Scientist: The target is arsenate reductase from Betaproteobacteria.

Target sequence: MSTSATTVTLYGIPNCDTVKKARTWLDTNGIAYTFHDFKKAGLDAAQVNAWLKDVPWDVLVNRKGTTWRALSDVRKAAIIDNASATALMLESPSVIKRPVLQRHDGQPTQVGFSDVLYQQFFAIQS

Starting binder: MSEALKRKIERVAERAVDEALEINREDIRRARRRGEPPIIMDPVDAISEMQMKYVDLVGEDTSEKYELFKRYFRYFLKKKLAQ

This is the structural model for those sequences.
């Protein structure tokens, strides 16, 4: 099996501040990555399911954000597993915590950005 | 950027703030009925989500429009919370 992608795929929206910070950190640290703009390029279930192997859906879905909080209590109660969360994330991608950092070298997917998080994820695990 | 685009960005930022505040008020009412503490709205999350809803298709895809949207969003949020 061969991949045409780098060992890192970063998902998000280019104009989001946390995504910009993550891209700058990766560039500064010489880490090659493919950027997936999920507004322009969209998302499919296979991409979301790949994240869910490593990240619980209730971590991936931003339940503190306005997209989640705008849902009725009935809609929120219906989101109970990977399948229902995937459907929500595909319907309303703004509910997804950004950025999503996917690695193709066997390391787990990470969500969000801070200098400390990325330092630990890339630099500490020799 | 044109004056017309600036005005449009201002209008959609105010609408975005009004919507974010209404969502926040409704969520607080629901939490109170459930006897639970409400979640505090994080402006960073709100801006990120609302720019997808209101700004992505407005004008050219430039950093300038997003920076202006964020400035107006923060301005209106502060103004409306002070009232």
């Amino acid at each position: 099996m061969s991949t045409s992608a780098t060992t890192v795929t970063l998902y998000g929206i280019p104009n989001c501040d946390t995504v910009k910070k993550a891209r700058t950190w990766l560039d500064t640290n010489g880490i090659a990555y493919t950027f997936h703009d999920f507004k322009k390029a969209g998302l499919d279930a296979a991409q979301v399911n790949a994240w869910l192997k490593d990240v619980p859906w209730d971590v991936l879905v931003n339940r503190k954000g306005t997209t989640w909080r705008a849902l009725s209590d009935v809609r929120k109660a219906a989101i109970i597993d990977n399948a229902s969360a995937t459907a929500l994330m595909l319907e309303s991608p703004s509910v997804i915590k950004r950025p999503v950092l996917q690695r193709h070298d066997g390391q787990p997917t990470q969500v969000g950005f801070s200098d400390v998080l990325y330092q630990q994820f890339f630099a500490i695990q020799s | 950027m044109s004056e017309a685009l600036k005005r449009k960005i201002e209008r959609v930022a105010e609408r975005a703030v009004d919507e974010a505040l209404e969502i926040n008020r409704e969520d607080i009412r629901r939490a109170r009925r459930r006897g639970e503490p409400p979640i505090i709205m994080d402006p960073v999350d709100a801006i990120s989500e609302m720019q997808m809803k209101y700004v992505d298709l407005v004008g050219e895809d430039t950093s300038e429009k997003y920076e202006l949207f964020k400035r107006y969003f923060r301005y209106f949020l502060k103004k409306k919370l002070a009232q």

Every structure and binding outcome here is a computed prediction, and none is measured.

The first mutant is I40→P, in a binder loop where isoleucine only grazes target R69. Is it predicted to outperform the starting design?

Colleague: Yes, by a large margin, and it becomes the running best. The proline's backbone hydrogen-bonds to R69, binder M41 settles against that arginine, and binder D42 pairs its backbone with that of target K64. Some contacts farther along the binder disappear, but replacing isoleucine probably lets this loop fit more closely.

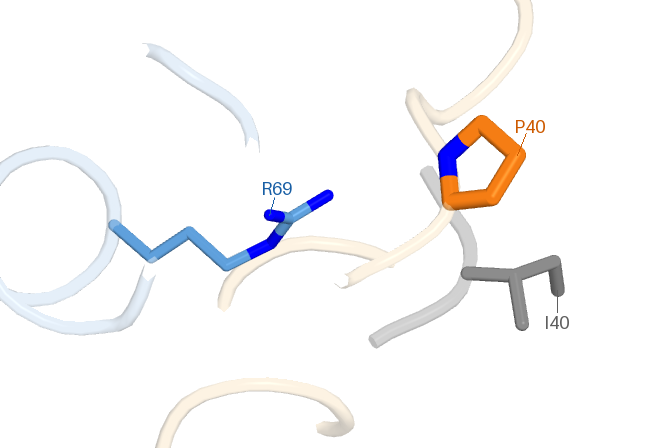
I40→P beside target R69, with the old side chain gray, the new one orange and target residues blue. Each close-up shows one of several predicted models, with close polar atoms joined by dashes; some don't hold up in repeat predictions, and the text doesn't count them.

Scientist: In the binder's third helix, Y66 rests against target N15 and K20 and hydrogen-bonds to target D17. Would Y66→F be preferred over the running best?

Colleague: No, the running best is predicted to bind far better. Phenylalanine keeps only the N15 contact, and the binder's M41 and D42 also lose their packing. The cost may lie in this wider loosening more than in the missing hydroxyl itself.

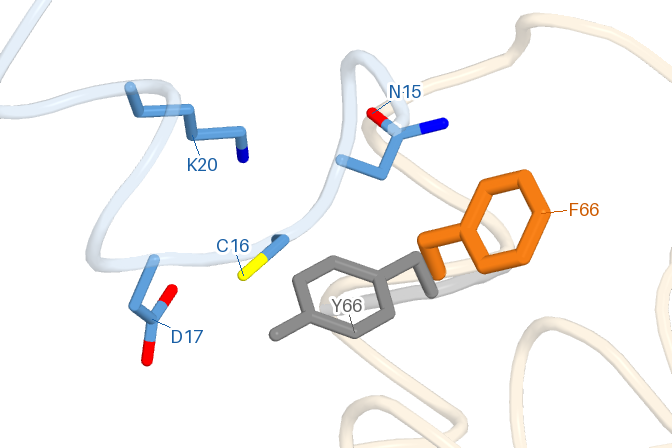
Y66→F with target N15, C16, D17 and K20.

Scientist: Binder I23, in the first helix, lies against target R69 and A70. Does I23→A strengthen binding?

Colleague: No, predicted binding gets much weaker. The mutant cannot be placed reliably on the target, so its contacts are unknown. Alanine is probably too small to cover the surface that isoleucine buries.

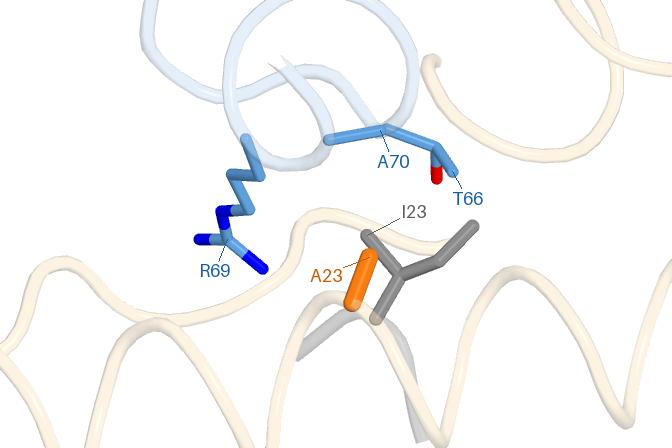
I23→A with target T66, R69 and A70.

Scientist: On the same helix, D27 touches target R69 and forms salt bridges with it and target K76. Does D27→N outperform the running best?

Colleague: No, it is predicted to underperform badly. Asparagine hydrogen-bonds to K76 and the R69 backbone, but the salt bridges vanish, as do loop contacts from binder P40, M41 and D42. This basic patch seems to favor a negative charge.

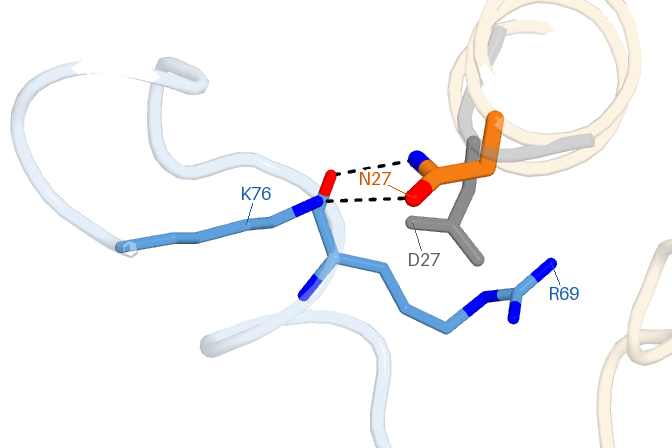
D27→N with target R69 and K76.

Scientist: Binder Q51, in the second helix, only brushes target N15. Would Q51→W be preferred?

Colleague: Yes, it is predicted to bind better, so the running best now carries I40→P/Q51→W. Tryptophan also makes little contact with N15, and binder E49 loses a hydrogen bond to target T66. The contacts don't explain the gain.

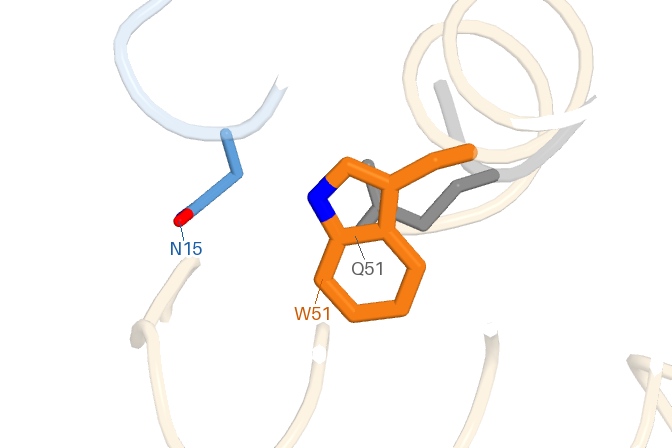
Q51→W beside target N15.

Scientist: In the loop after that helix, binder D61 hydrogen-bonds to target N15. Does D61→N strengthen binding?

Colleague: No, modelled binding gets weaker. The N15 bond survives, but binder D45 and E49 lose contacts with target R98, and binder Y66 loses its bond to the target D17 backbone. The charge may matter indirectly, through how the helices sit.

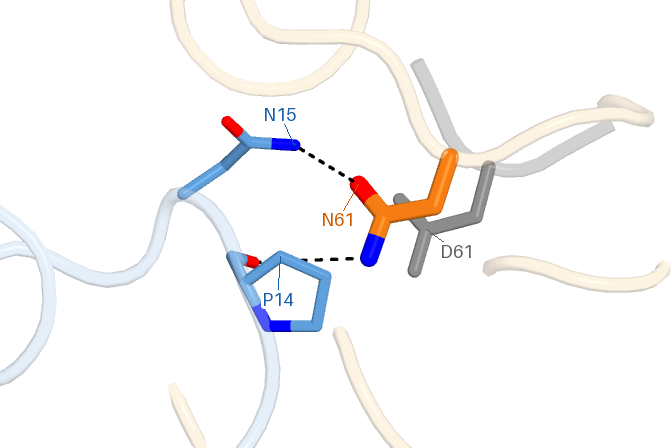
D61→N with target P14 and N15.

Scientist: Y66→F comes up again, now with W51 in the binder. Here the tyrosine leans on target N15 and K20 and bonds to the side chain and backbone of target D17. Does this mutant outperform the running best?

Colleague: No, they are predicted to perform alike, and tyrosine stays. The D17 bonds go, but this time the ring holds both N15 and K20, with nothing lost elsewhere. That suggests the hydroxyl is dispensable when the surrounding packing survives.

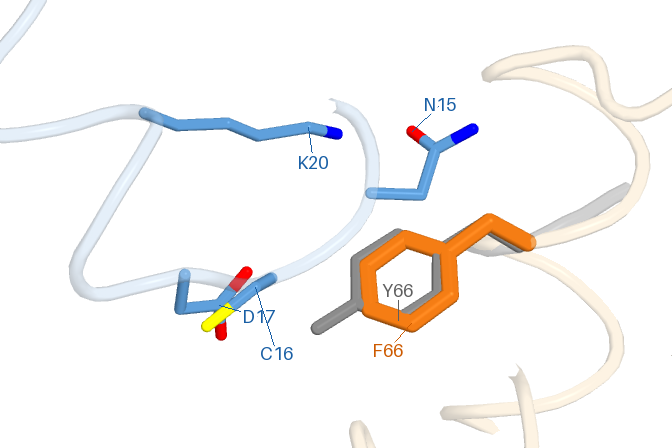
Y66→F in the W51 binder, with target N15, C16, D17 and K20.

Scientist: The binder's loop residue T62 scarcely reaches target N15. Would T62→S be preferred?

Colleague: No, neither is expected to bind better. Serine gains a backbone hydrogen bond to N15 without evident benefit, and threonine's methyl group seems to matter little.

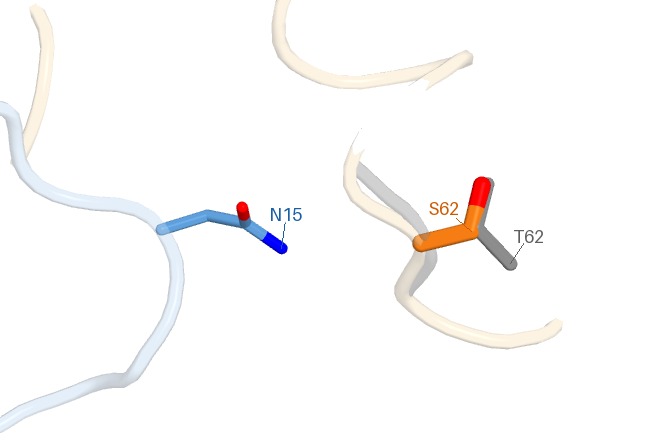
T62→S beside target N15.

Scientist: Binder D56, in the second helix, forms a salt bridge with target K39. Does D56→Q strengthen binding?

Colleague: No, predicted binding stays about the same. Glutamine makes no lasting target contact, so the bridge probably adds little, as is common when water competes for the charges.

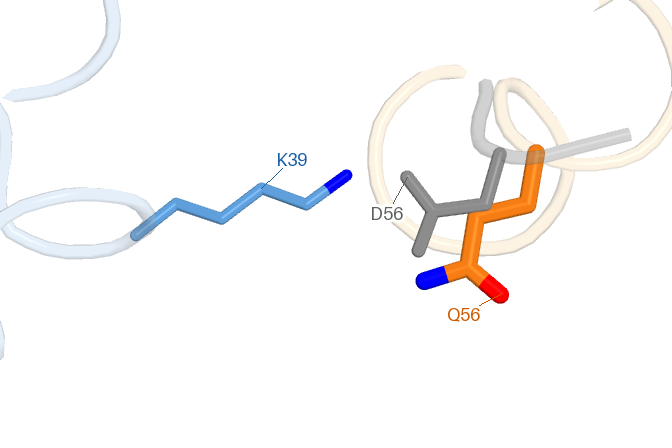
D56→Q beside target K39.

Scientist: Back in the binder's first loop, M41 lies against target R69. Does M41→Q outperform the running best?

Colleague: No, it falls far behind in the predictions. Glutamine bonds to the backbone of target K64 instead, while binder P40 and D42 lose their backbone hydrogen bonds. Methionine's nonpolar contact with the arginine likely helps hold the loop in place.

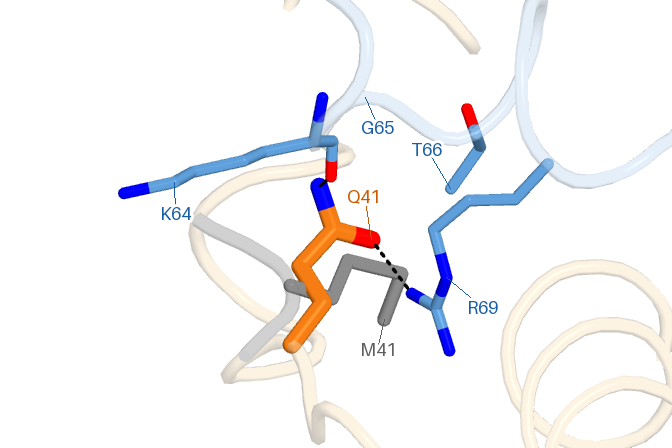
M41→Q with target K64, G65, T66 and R69.

Scientist: Binder E49, in the second helix, nestles against target G65, S94 and R98. It hydrogen-bonds to the target's T66 and T67 backbones and T67 side chain, and forms a salt bridge with R98. Would E49→L be preferred?

Colleague: No, the running best is predicted to bind much better. Leucine touches T66 and S94, but its side chain can make neither hydrogen bonds nor a salt bridge. It probably leaves this polar pocket unsatisfied, and binder P40 and M41 also let go of target R69.

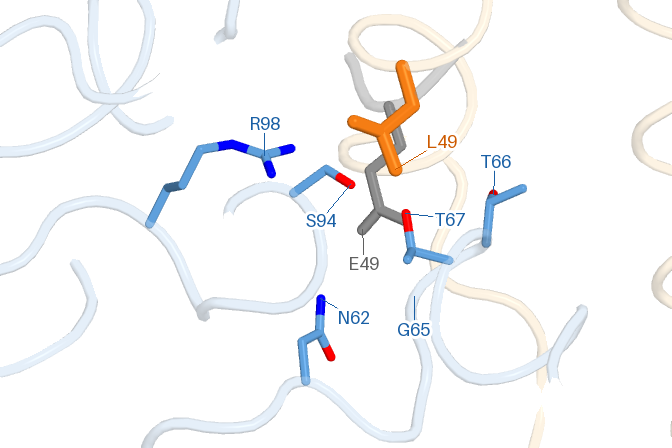
E49→L with target N62, G65, T66, T67, S94 and R98.

Scientist: Binder I23 now sits against target T66, R69 and A70. Does I23→Q strengthen binding?

Colleague: No, computed binding gets far weaker. Glutamine still reaches R69 and A70 but loses T66, and binder M41 comes off R69. Taken with the alanine mutant, this suggests the position needs both bulk and nonpolar character.

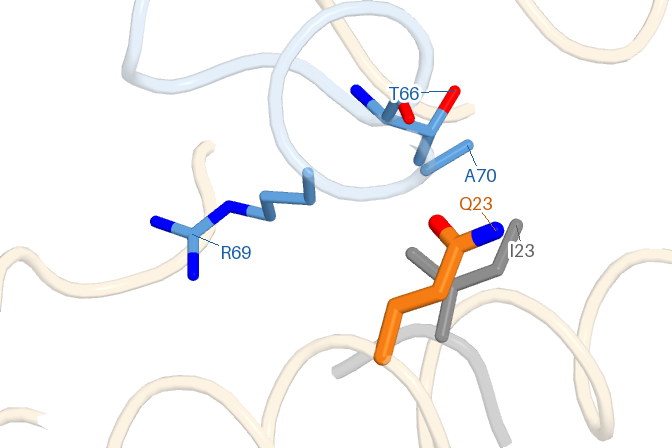
I23→Q with target T66, R69 and A70.

Scientist: D27→G removes the binder side chain that bridges target R69 and K76. Does it outperform the running best?

Colleague: No, it is predicted to underperform. Glycine has no stable target contact, which again points to the value of the charge. The loss is milder than with asparagine, perhaps because the binder's loop contacts survive here.

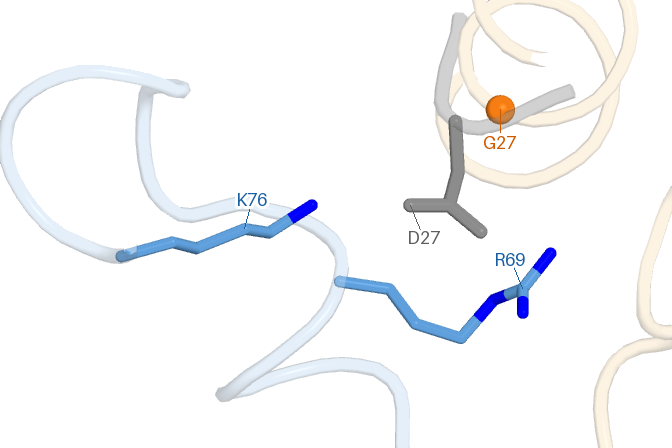
D27→G with target R69 and K76.

Scientist: In the binder's first loop, I39 hydrogen-bonds through its backbone to target R69. Would I39→P be preferred?

Colleague: No, the running best is expected to bind better. That bond remains, but binder D42 loses its backbone pairing with target K64, and binder D45 and E49 lose contacts with target R98. A proline directly before binder P40 may restrict the loop to a less suitable shape.

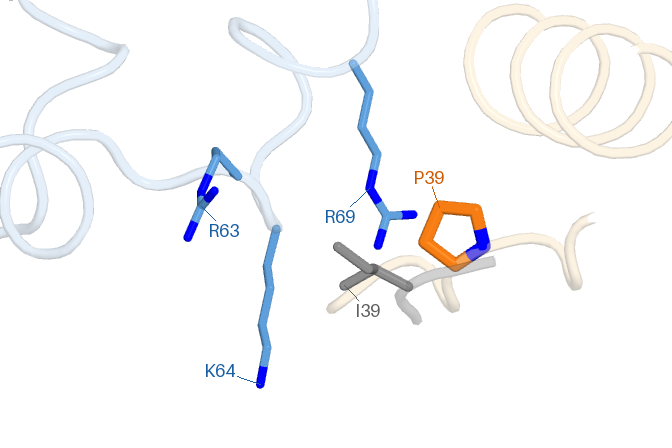
I39→P with target R63, K64 and R69.

Scientist: Binder R34, late in the first helix, forms a salt bridge with target D73. Does R34→H strengthen binding?

Colleague: No, modelled binding is about the same. Histidine hardly reaches D73, but the neighboring binder R33 takes over the salt bridge, which probably compensates.

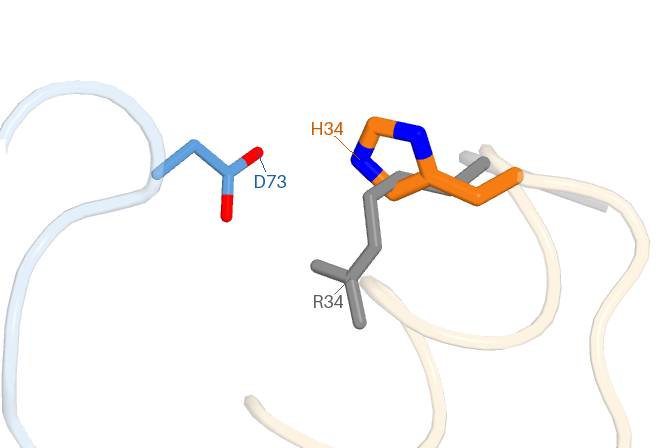
R34→H beside target D73.

Scientist: The binder's loop residue D42 rests on target K64, and their backbones hydrogen-bond. Does D42→I outperform the running best?

Colleague: No, it is predicted to do far worse, with no dependable bound arrangement from which to read contacts. Aspartate often stabilizes turns and helix starts, so a branched, nonpolar replacement may distort the backbone that meets K64.

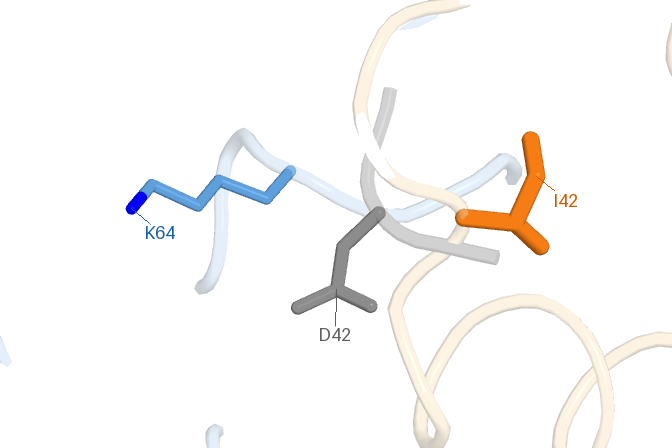
D42→I laid onto the earlier design's pose, beside target K64.

Scientist: Binder P40 makes a backbone hydrogen bond to target R69. Would P40→E be preferred?

Colleague: No, neither is predicted to bind better, so proline stays. Glutamate only skims target K64 and R69. Neither the proline ring nor that bond appears essential, and the earlier gain may owe more to removing isoleucine.

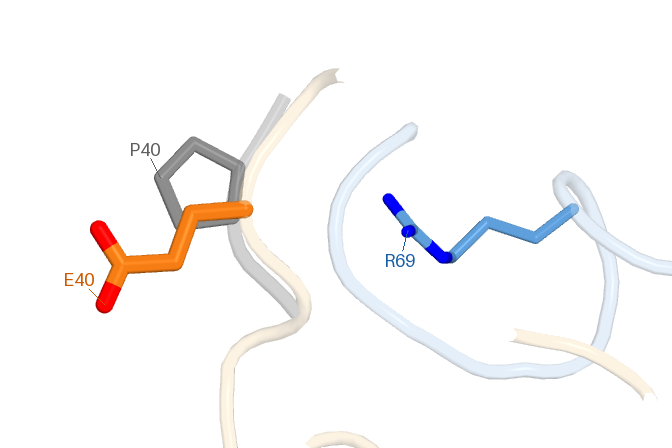
P40→E beside target R69.

Scientist: D56→Y puts an aromatic ring where the binder's aspartate pairs with target K39. Does it strengthen binding?

Colleague: No, predicted binding hardly changes. Like glutamine, tyrosine finds no steady partner on the target, so this position looks tolerant.

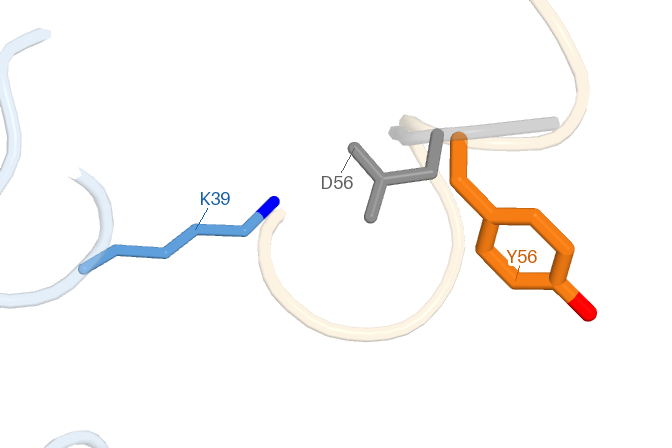
D56→Y beside target K39.

Scientist: E49→N shortens and neutralizes the binder side chain that bonds to target T66, T67 and R98. Does it outperform the running best?

Colleague: No, it underperforms in the predictions. Asparagine hydrogen-bonds to those residues and the target S94 backbone, but the salt bridge is gone, and binder P40 and M41 lose target R69. Staying polar may be why it costs less than leucine, though glutamate's reach and charge seem to fit best.

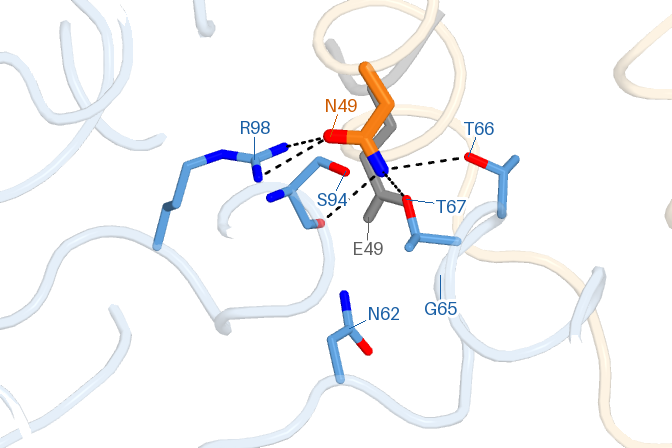
E49→N with target N62, G65, T66, T67, S94 and R98.

Scientist: Which design is best overall?

Colleague: It is I40→P/Q51→W, which is predicted to bind far better than the start and has a confidently modelled interface.

Final binder: MSEALKRKIERVAERAVDEALEINREDIRRARRRGEPPIPMDPVDAISEMWMKYVDLVGEDTSEKYELFKRYFRYFLKKKLAQ

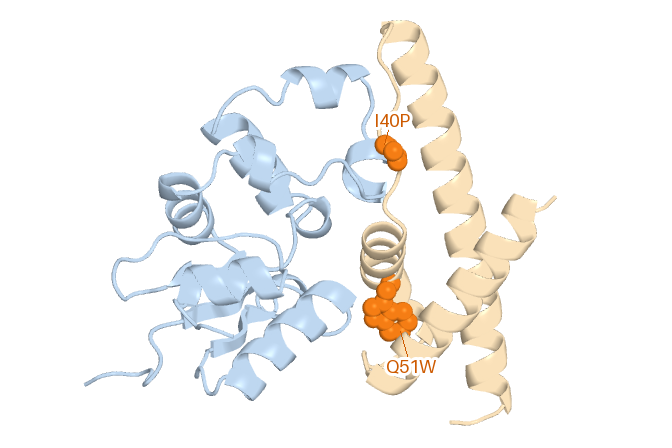
The final complex, with the target pale blue, the binder pale orange and the I40→P/Q51→W side chains as orange spheres.

Scientist: What does this target want from a binder?

Colleague: The predictions favor a binder that surrounds target R69, with a bulky nonpolar side chain at binder position 23, an acidic one at 27 that also reaches target K76, and methionine at 41. They favor aspartate at 42, where the loop meets the target K64 backbone, and glutamate at 49 for the polar pocket of target T66, T67 and R98.

At binder position 40, proline is much preferred to isoleucine, and glutamate does about as well. Tryptophan is favored at 51 and aspartate at 61, though their direct contacts don't show why. Tyrosine is the safer choice at 66, since phenylalanine is tolerated in one background and costly in another. Binder positions 34, 56 and 62 accept the substitutions tried without gain.

The predictions argue against shrinking binder I23, making I23 or M41 polar, removing the charge from D27, E49 or D61, and placing proline at 39 or isoleucine at 42. Many of these mutants also lose contacts away from the substitution, especially in the loop facing target K64 and R69, so each change is best judged across the whole interface.